# Tuning a minibinder against a phytanoyl-CoA dioxygenase family protein

The starting design was a helical minibinder of 86 residues, modelled against a phytanoyl-CoA dioxygenase family protein from the FCB group of bacteria. All structures and binding effects described here were computed, and none was measured.

Target sequence: MAMNPNTLSQDDQQVVNVAKRDGIAILPDLLTPAEVDLVRQDFDQLHIDLGKGPGTPGVRDSLSGDKLLPYGYVAALFSHPRLMAVVCAILGEEHPWAWQLKTNRYTPEHVGVCRHTDGVAGELSPPFTRQSMAVFLDDIDAESGALTYVPGSHKWHFADPDDPDKLSPTQEQIDAGDYVPATLRAGSVVLRVPEVWHAVIPIHRLRRYVTTSYMIRGSLSTAMEERIIAERERRAAHSLDHVPDRLRPYYAVT

Starting binder sequence: MEEKVVEKILSSQPMGEDQESLFEEFAEEQGLSDEEAKLYISVMQAPGTIRQYDPKSDEFDLILKLYVEFTRWLKDEGLLKDEDVV

In silico complex, binder last:
């Protein structure tokens, strides 16, 4: 339950080390191929049920929140034991909040997402207080939809506080980075910090993933933390029966 | 004024997951349709694509309107301190 780095396998401890060092790491084969197929069934069904259908070429569809929880194979990913052991070890937090439970589906001929960092959009949080995960349901190669990133760039914001360009990179600096691709088989997880410089190359094949961001309690700005707490409390006001038992410690309002 | 907003969009960092999640909250509060939200998100994930829209189109006007309103919303929520000059 408590995710102590000393209880991780050697390979999973290495994933933790890479995630901290580089800002992105791959946790391989979280799911077997059979488990991927079960998640795909729930994923495709929830998009039908919630009015998104099979998708339109070049369009991203995103669904979020408690409406995902009736789809058990999708919902189970947000608190998957092996995943949580790694995430908690990265954050040093026993019960981080899972913020924004989401599915994302990109279809062929989507242009991708240009080079950016998530850590500069205002005063959301100090560095190293949030850890995103994306469980991919499709193989990702360097020709279609690969996440690309500049290893270690998440640390550059704070490597020299006397250099404002390092603390708040310009788009020209981000564009000029030395990006490498992250490739993976379906059933693997991309672990990413918000601050790493990253992009998604143009998408030529279906790209589906289940994602959330885990955060250290109390690390966000007061305004943002209050919004997250209030949102969770509103949703819990009627009952937590709809929240899977394993997810509740990360979903709980306190 | 449109020219300044277009310049701001073009110089913006492309929308990442944080901004996308915040925009989805904003969109729900504003009652945006799925199509309106998708339009804005797709442009802001690759801001240069704004150039593909006819400046007289409803889509172009909506993108600019949403940029201004969302940026103001972020500031009002305490999630953005940079000066909003549009």
């Amino acid at each position: 339950m408590a995710m102590n780095p000393n209880t991780l396998s050697q390979d999973d401890q290495q994933v933790v080390n890479v995630a901290k060092r580089d800002g992105i790491a791959i946790l391989p084969d979280l799911l077997t191929p059979a488990e991927v197929d079960l998640v795909r069934q729930d994923f495709d069904q929830l998009h039908i049920d919630l009015g998104k259908g099979p998708g339109t070429p070049g369009v991203r569809d995103s669904l979020s929140g408690d409406k995902l929880l009736p789809y058990g194979y999708v919902a189970a990913l947000f608190s998957h034991p092996r995943l949580m052991a790694v995430v908690c070890a990265i954050l040093g937090e026993e019960h981080p909040w899972a913020w924004q439970l989401k599915t994302n589906r990109y279809t062929p001929e989507h242009v991708g997402v240009c080079r950016h960092t998530d850590g500069v959009a205002g005063e959301l949080s100090p560095p190293f207080t949030r850890q995103s995960m994306a469980v991919f349901l499709d193989d990702i190669d360097a020709e279609s939809g690969a996440l690309t990133y500049v290893p270690g760039s998440h640390k550059w914001h704070f490597a020299d506080p006397d250099d404002p360009d390092k603390l708040s990179p310009t788009q020209e600096q981000i564009d000029a980075g030395d990006y490498v691709p992250a490739t993976l088989r379906a059933g693997s997880v991309v672990l990413r910090v918000p601050e790493v410089w990253h992009a998604v190359i143009p998408i030529h094949r279906l790209r589906r993933y289940v994602t959330t961001s885990y955060m250290i309690r109390g690390s966000l700005s007061t305004a943002m933390e209050e919004r997250i707490i209030a949102e969770r409390e509103r949703r819990a006001a009627h009952s937590l029966d709809h929240v899977p038992d394993r997810l509740r410690p990360y979903y709980a309002v306190t | 004024m449109e020219e300044k907003v277009v310049e701001k969009i073009l110089s913006s960092q492309p929308m990442g997951e944080d901004q996308e999640s915040l925009f989805e909250e904003f969109a729900e509060e504003q009652g945006l349709s799925d199509e309106e939200a998708k339009l804005y998100i797709s442009v802001m994930q690759a801001p240069g694509t704004i150039r593909q829209y006819d400046p007289k189109s409803d889509e172009f006007d909506l993108i600019l309107k949403l940029y201004v309103e969302f940026t103001r919303w972020l500031k009002d929520e305490g999630l953005l301190k940079d000066e909003d000059v549009v």

The binder presented a strongly acidic face. Along its helix 2, E17 formed a salt bridge with target R192, D18 with target R130, E20 with target R60 and K102, and E24 with target K102. Binder E25 and E29, joined by E77 from helix 5, gathered around target R227. The loop before helix 2 lay against target C114, H116 and P169, while helix 3 reached target K52, D61 and V113.

## 1. Q13E

Binder Q13, in the loop before helix 2, hydrogen-bonded to the backbone of target P169. In the prediction, Q13E appeared highly detrimental to binding.

The variant could not be placed reliably on the target. A proline backbone offers only a hydrogen-bond acceptor, so exchanging glutamine's donating amide for a carboxylate probably left two acceptors facing each other.

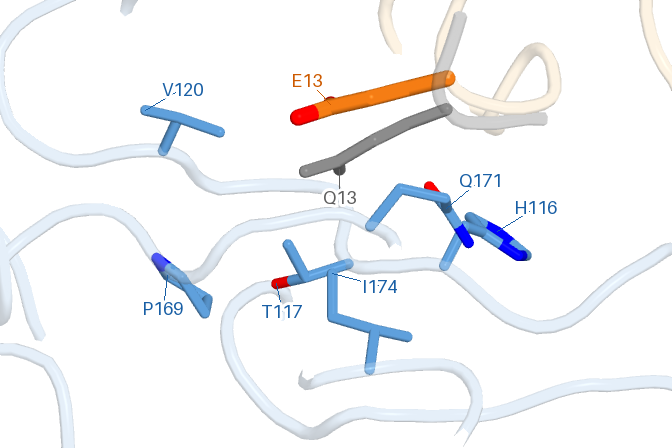
Binder Q13E, with the old side chain in gray, the new one in orange, and target H116, T117, P169 and Q171 among the residues in blue. Here and below, any dashes link polar atoms that lie close in one sampled model; the description keeps to bonds found in a majority of the models.

## 2. E17Q/A46E

Binder E17, on helix 2, paired with target R192 and made a backbone hydrogen bond to target D118. A46, in a binder loop, grazed target C114. Set against the starting design, this variant was predicted to bind far more weakly.

No dependable pose emerged. Neutralizing E17 may have cost a valuable salt bridge, or the new charge at position 46 may have been poorly accommodated.

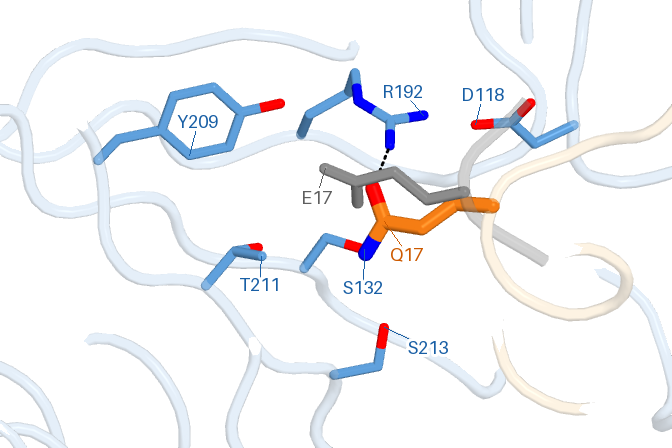
Binder E17Q with target D118, S132, R192 and Y209.

## 3. K81E

Binder K81, in the loop near the C terminus, rested against target E123. The calculation suggested that K81E strongly disfavored complex formation.

The bound arrangement became uncertain, leaving no new contacts to inspect. Repulsion between the new glutamate and target E123 was a plausible cause.

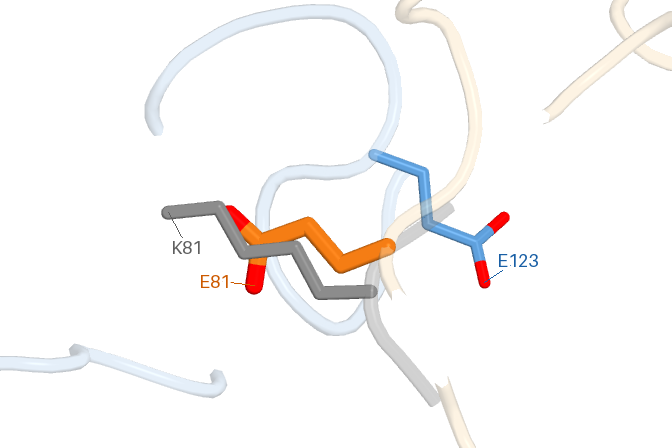
Binder K81E with target E123.

## 4. D34E

Binder D34, on helix 3, formed a salt bridge with target K52 and sat near the like charge of target D61. Introducing D34E severely compromised the predicted affinity.

The model found no convincing complex. Since the charge was unchanged, the likely problem was reach: an extra methylene could have carried the carboxylate past K52 or toward D61.

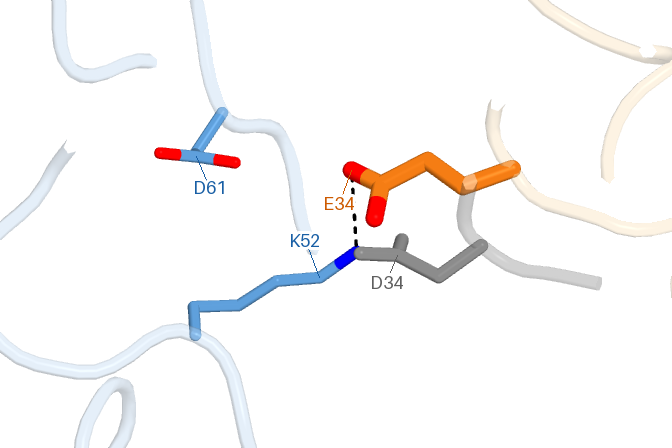
Binder D34E with target K52 and D61.

## 5. Q13T

This variant put threonine in place of binder Q13, the loop residue bonded to the backbone of target P169. Q13T appeared very damaging to modelled binding.

Its position on the target was unresolved. Threonine can donate a hydrogen bond but is short and branched. Together with Q13E, this suggested that the site preferred both the length and the neutral amide of glutamine.

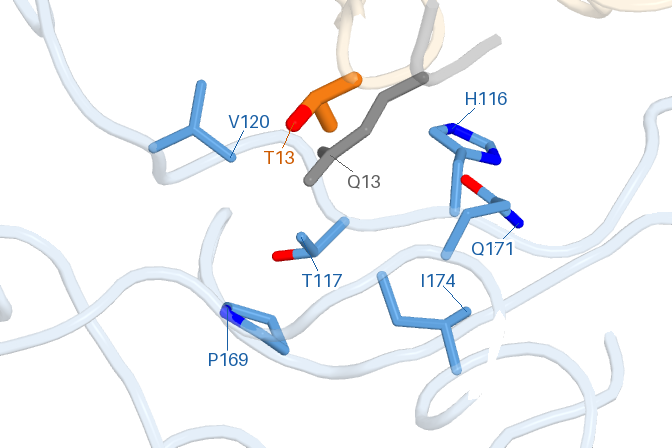
Binder Q13T with target H116, T117, P169 and Q171.

## 6. Q19M/S33T

Neither binder Q19, on helix 2, nor S33, in the following loop, touched the target consistently. Compared with the starting design, the variant was predicted to bind tighter, and it became the current lead.

The new residues made no lasting contacts either. Elsewhere, binder Q13 gained a hydrogen bond to the backbone of target T117, and binder E24 lost one to target S62. The contacts did not clearly explain the gain, and neither mutation could be credited alone.

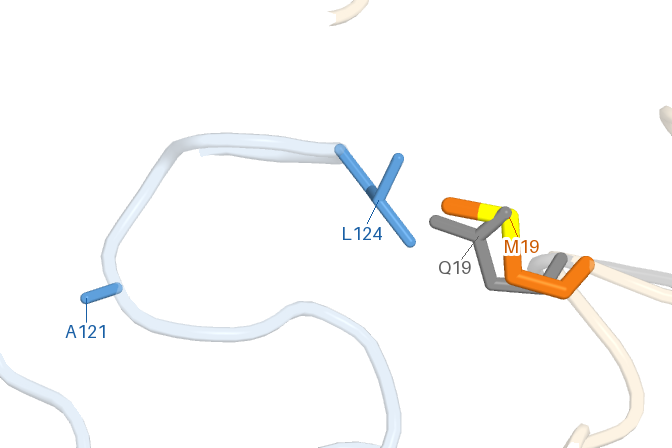
Binder Q19M with target A121 and L124.

## 7. K38N/Q45L

Both mutations fell on binder helix 3. K38 lay against target V59 and paired with D61, close to the target's positive K52. Q45 hydrogen-bonded to target Y106 and H110, leaned on V113, and shared a backbone hydrogen bond with C114. By the model's account, K38N/Q45L likely made complex formation much less favorable.

N38 only brushed target V59 and R60, and L45 kept just the V113 contact. Binder Q13 switched its hydrogen bond back to target P169, and binder D18 lost its backbone bond to target D118. Stripping polar contacts from helix 3 probably contributed, though each mutation's share was unknown.

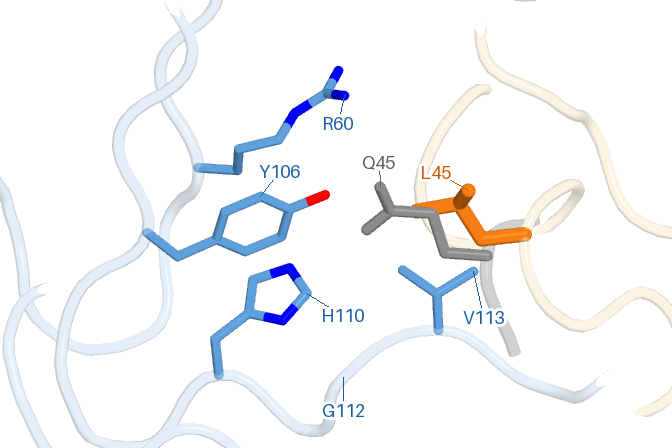
Binder Q45L with target R60, Y106, H110 and V113.

## 8. P14E/E25D

The binder's loop residue P14 nestled against target C114, R115 and H116, while E25 on helix 2 paired with target R227. Introduced together, the mutations gave a much lower computed affinity than the current lead's.

The binder shifted. E14 formed a salt bridge with target K102 and D25 retained the one to R227, but the proline's packing disappeared, as did binder Q13's contacts with target H116 and T117. Proline's rigid ring may have held this loop in shape, although the shorter acid at position 25 could also have mattered.

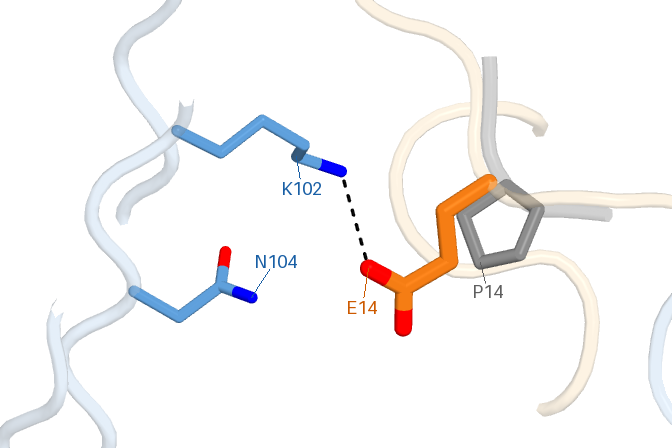
Binder P14E with target K102 and N104, the old binder laid onto the new pose.

## 9. E77K

Binder E77, on helix 5, formed a salt bridge with target R227. E77K appeared sharply detrimental to predicted binding.

K77 made only glancing contact with target A223, and the pose moved, separating binder Q13 from target H116 and T117, and binder P14 from target C114. New contacts, including binder E28 with target K67, evidently did not compensate. Reversing the charge beside R227 probably removed an anchor that helped orient the whole binder.

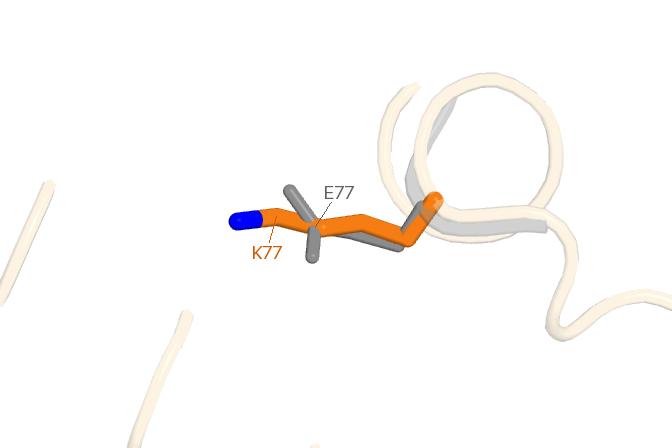
Binder E77K, the old binder laid onto the new pose, with no target residue near enough to draw.

## 10. G16Y

Binder G16, in the loop just before helix 2, lightly touched target H116 and D118. Relative to the current lead, the G16Y variant was expected to bind far more weakly.

There was no trustworthy bound structure. A tyrosine ring may have been too large for this close approach, or the loop may have needed a backbone shape that glycine adopts most easily.

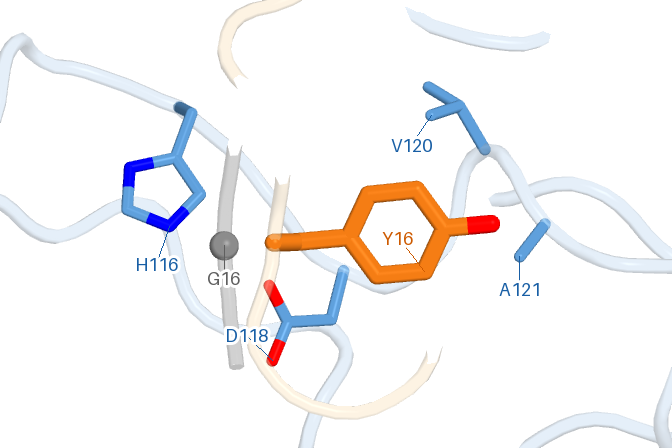
Binder G16Y with target H116, D118, V120 and A121.

## 11. L22Q/K38Y

Binder L22, on helix 2, skimmed target L124, M224 and R227. On helix 3, K38 contacted target V59 and D61, near K52. The prediction indicated that L22Q/K38Y heavily disfavored complex formation.

The variant did not settle into a clear pose. A polar residue beside the target's leucine and methionine could have been responsible, as could a bulky ring at position 38.

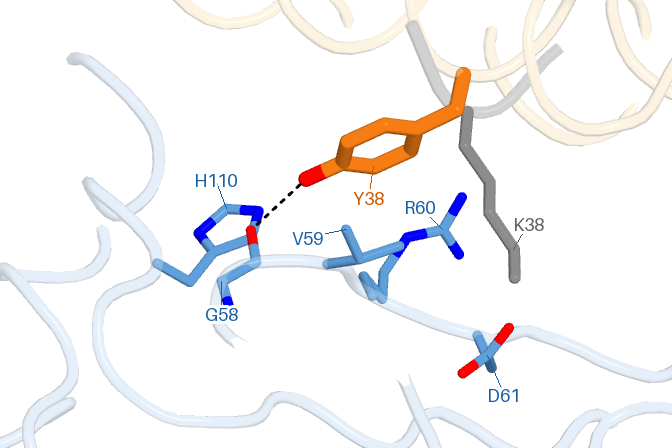
Binder K38Y with target V59, R60, D61 and H110.

## 12. G48H

Binder G48, on helix 4, had no persistent contact with the target. Introducing G48H improved the predicted affinity, and it joined Q19M/S33T in the current lead.

H48 just reached target C114. That touch may have helped, and replacing glycine may have steadied the helix, but so light a contact offered only a partial explanation.

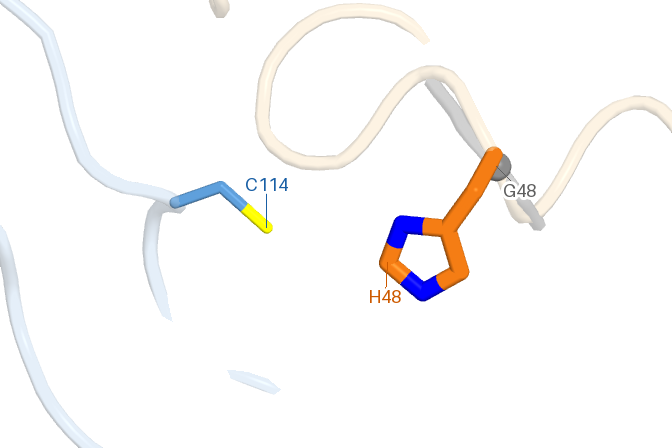
Binder G48H with target C114.

## 13. E17D

In the current lead, E17 on binder helix 2 hydrogen-bonded to target Y209 and made a backbone hydrogen bond to target D118. E17D appeared detrimental to computed binding.

D17 kept the backbone bond and paired with target R192, while binder E20 gained a salt bridge to target K102. However, the Y209 bond was gone and the shorter acid sat near the negative D118. Those costs apparently outweighed the added salt bridges.

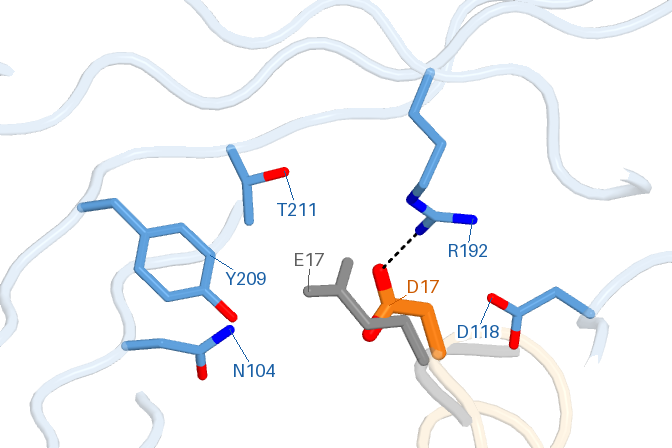
Binder E17D with target D118, R192 and Y209.

## 14. G16H

Here histidine replaced binder G16, the loop residue in faint contact with target H116 and D118. Against the current lead, the variant was modelled as a much weaker binder.

As with tyrosine, no reliable placement was found. Both results fit a need for minimal bulk or for glycine's backbone freedom, although no small replacement was tested.

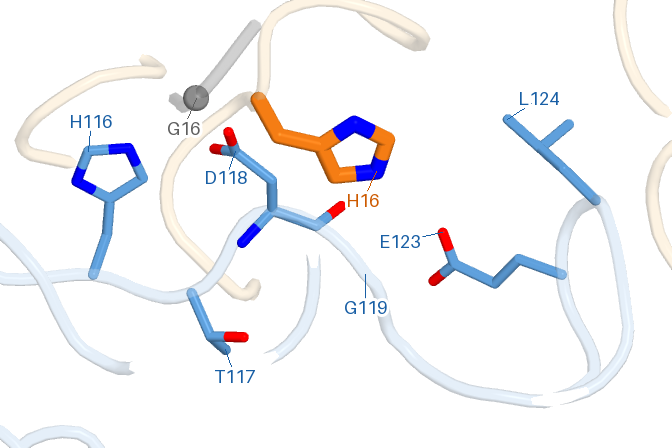
Binder G16H with target H116, T117, D118 and G119.

## 15. E17L/D34L

Two binder acids became leucines: E17 on helix 2, bonded to target D118 and Y209, and D34 on helix 3, paired with target K52. E17L/D34L was predicted to hinder complex formation greatly.

The complex was too uncertain to read contacts from. Leucine side chains form neither salt bridges nor hydrogen bonds, so either mutation could have left polar target groups without a partner.

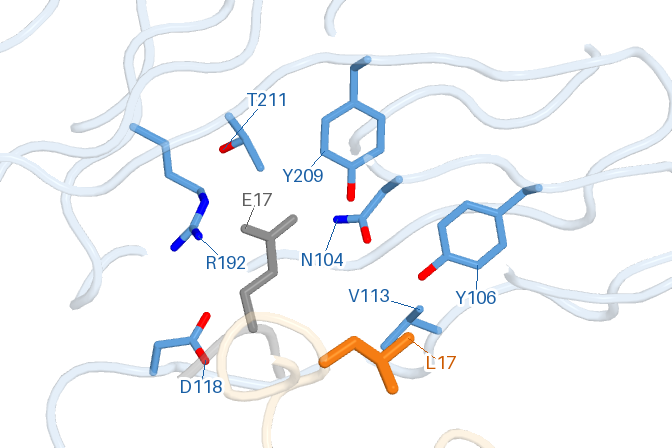
Binder E17L with target Y106, D118, R192 and Y209, the variant laid onto the earlier design's pose.

## 16. K38E

Binder K38, on helix 3, still rested on target V59 and paired with D61, with the like charge of target K52 nearby. Introduced into the binder, K38E raised the predicted affinity and was carried forward.

E38 lay against target R60 and formed a salt bridge with it. Farther away, binder E17 gained a hydrogen bond to target S132, while binder Q13 and P14 gave up some packing. With target K52 and R60 both in this region, an acid probably suited it better than lysine. The neutral asparagine and tyrosine, each tested alongside another mutation, could not have offered that pairing.

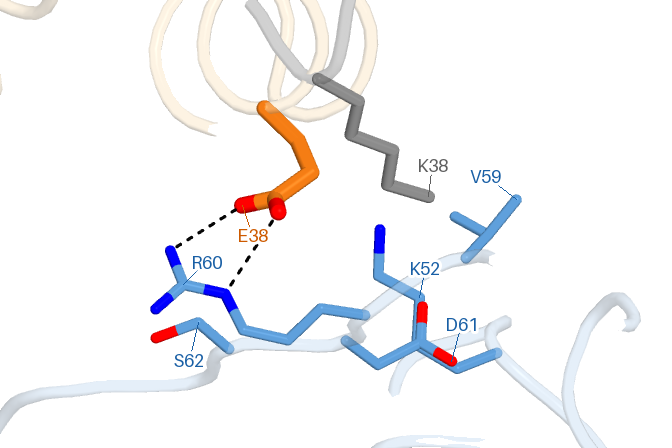
Binder K38E with target K52, V59, R60 and D61.

## The final design and what the target wants

The best design was Q19M/S33T/K38E/G48H. It had a confidently modelled interface and ranked far above the starting design in predicted binding.

Final binder sequence: MEEKVVEKILSSQPMGEDMESLFEEFAEEQGLTDEEAELYISVMQAPHTIRQYDPKSDEFDLILKLYVEFTRWLKDEGLLKDEDVV

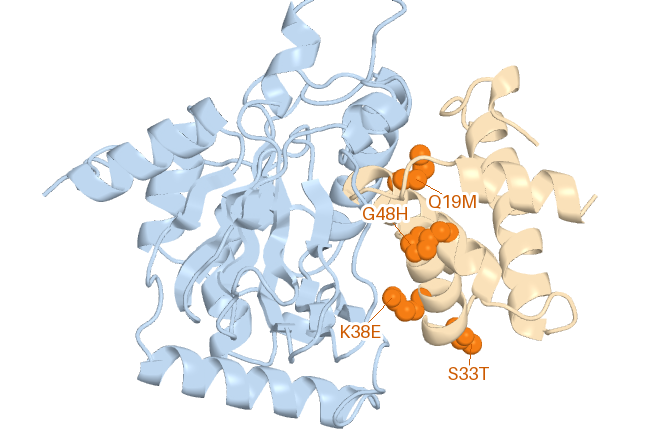
The whole final complex, with the target in pale blue, the binder in pale orange and the side chains that differ from the start as orange spheres.

Above all, the predictions favored binder acids matched to the target's basic residues. On helix 2, E17 met target R192, D18 met R130, E20 met R60 and K102, and E24 met K102. On helix 3, D34 and E38 engaged target K52 and R60, while binder E25 and E77 shared target R227. Length mattered as well as charge, with glutamate preferred at position 17 and aspartate at 34.

Around those charges, the favored binder kept Q13, P14 and G16 in the loop beside target H116 and Q171, a hydrophobic L22 against target M224, and Q45 against target V113 and C114. Positions 14, 22 and 45 were changed only in double mutants, so their individual importance was less certain. H48 and the M19/T33 pair helped despite little or no direct contact.

The predictions argued against bulky rings at binder position 16, glutamate or threonine at 13, lysine at 77 facing target R227, and glutamate at 81 beside target E123. They favored negative charge where a basic target residue lay at the right distance to meet it.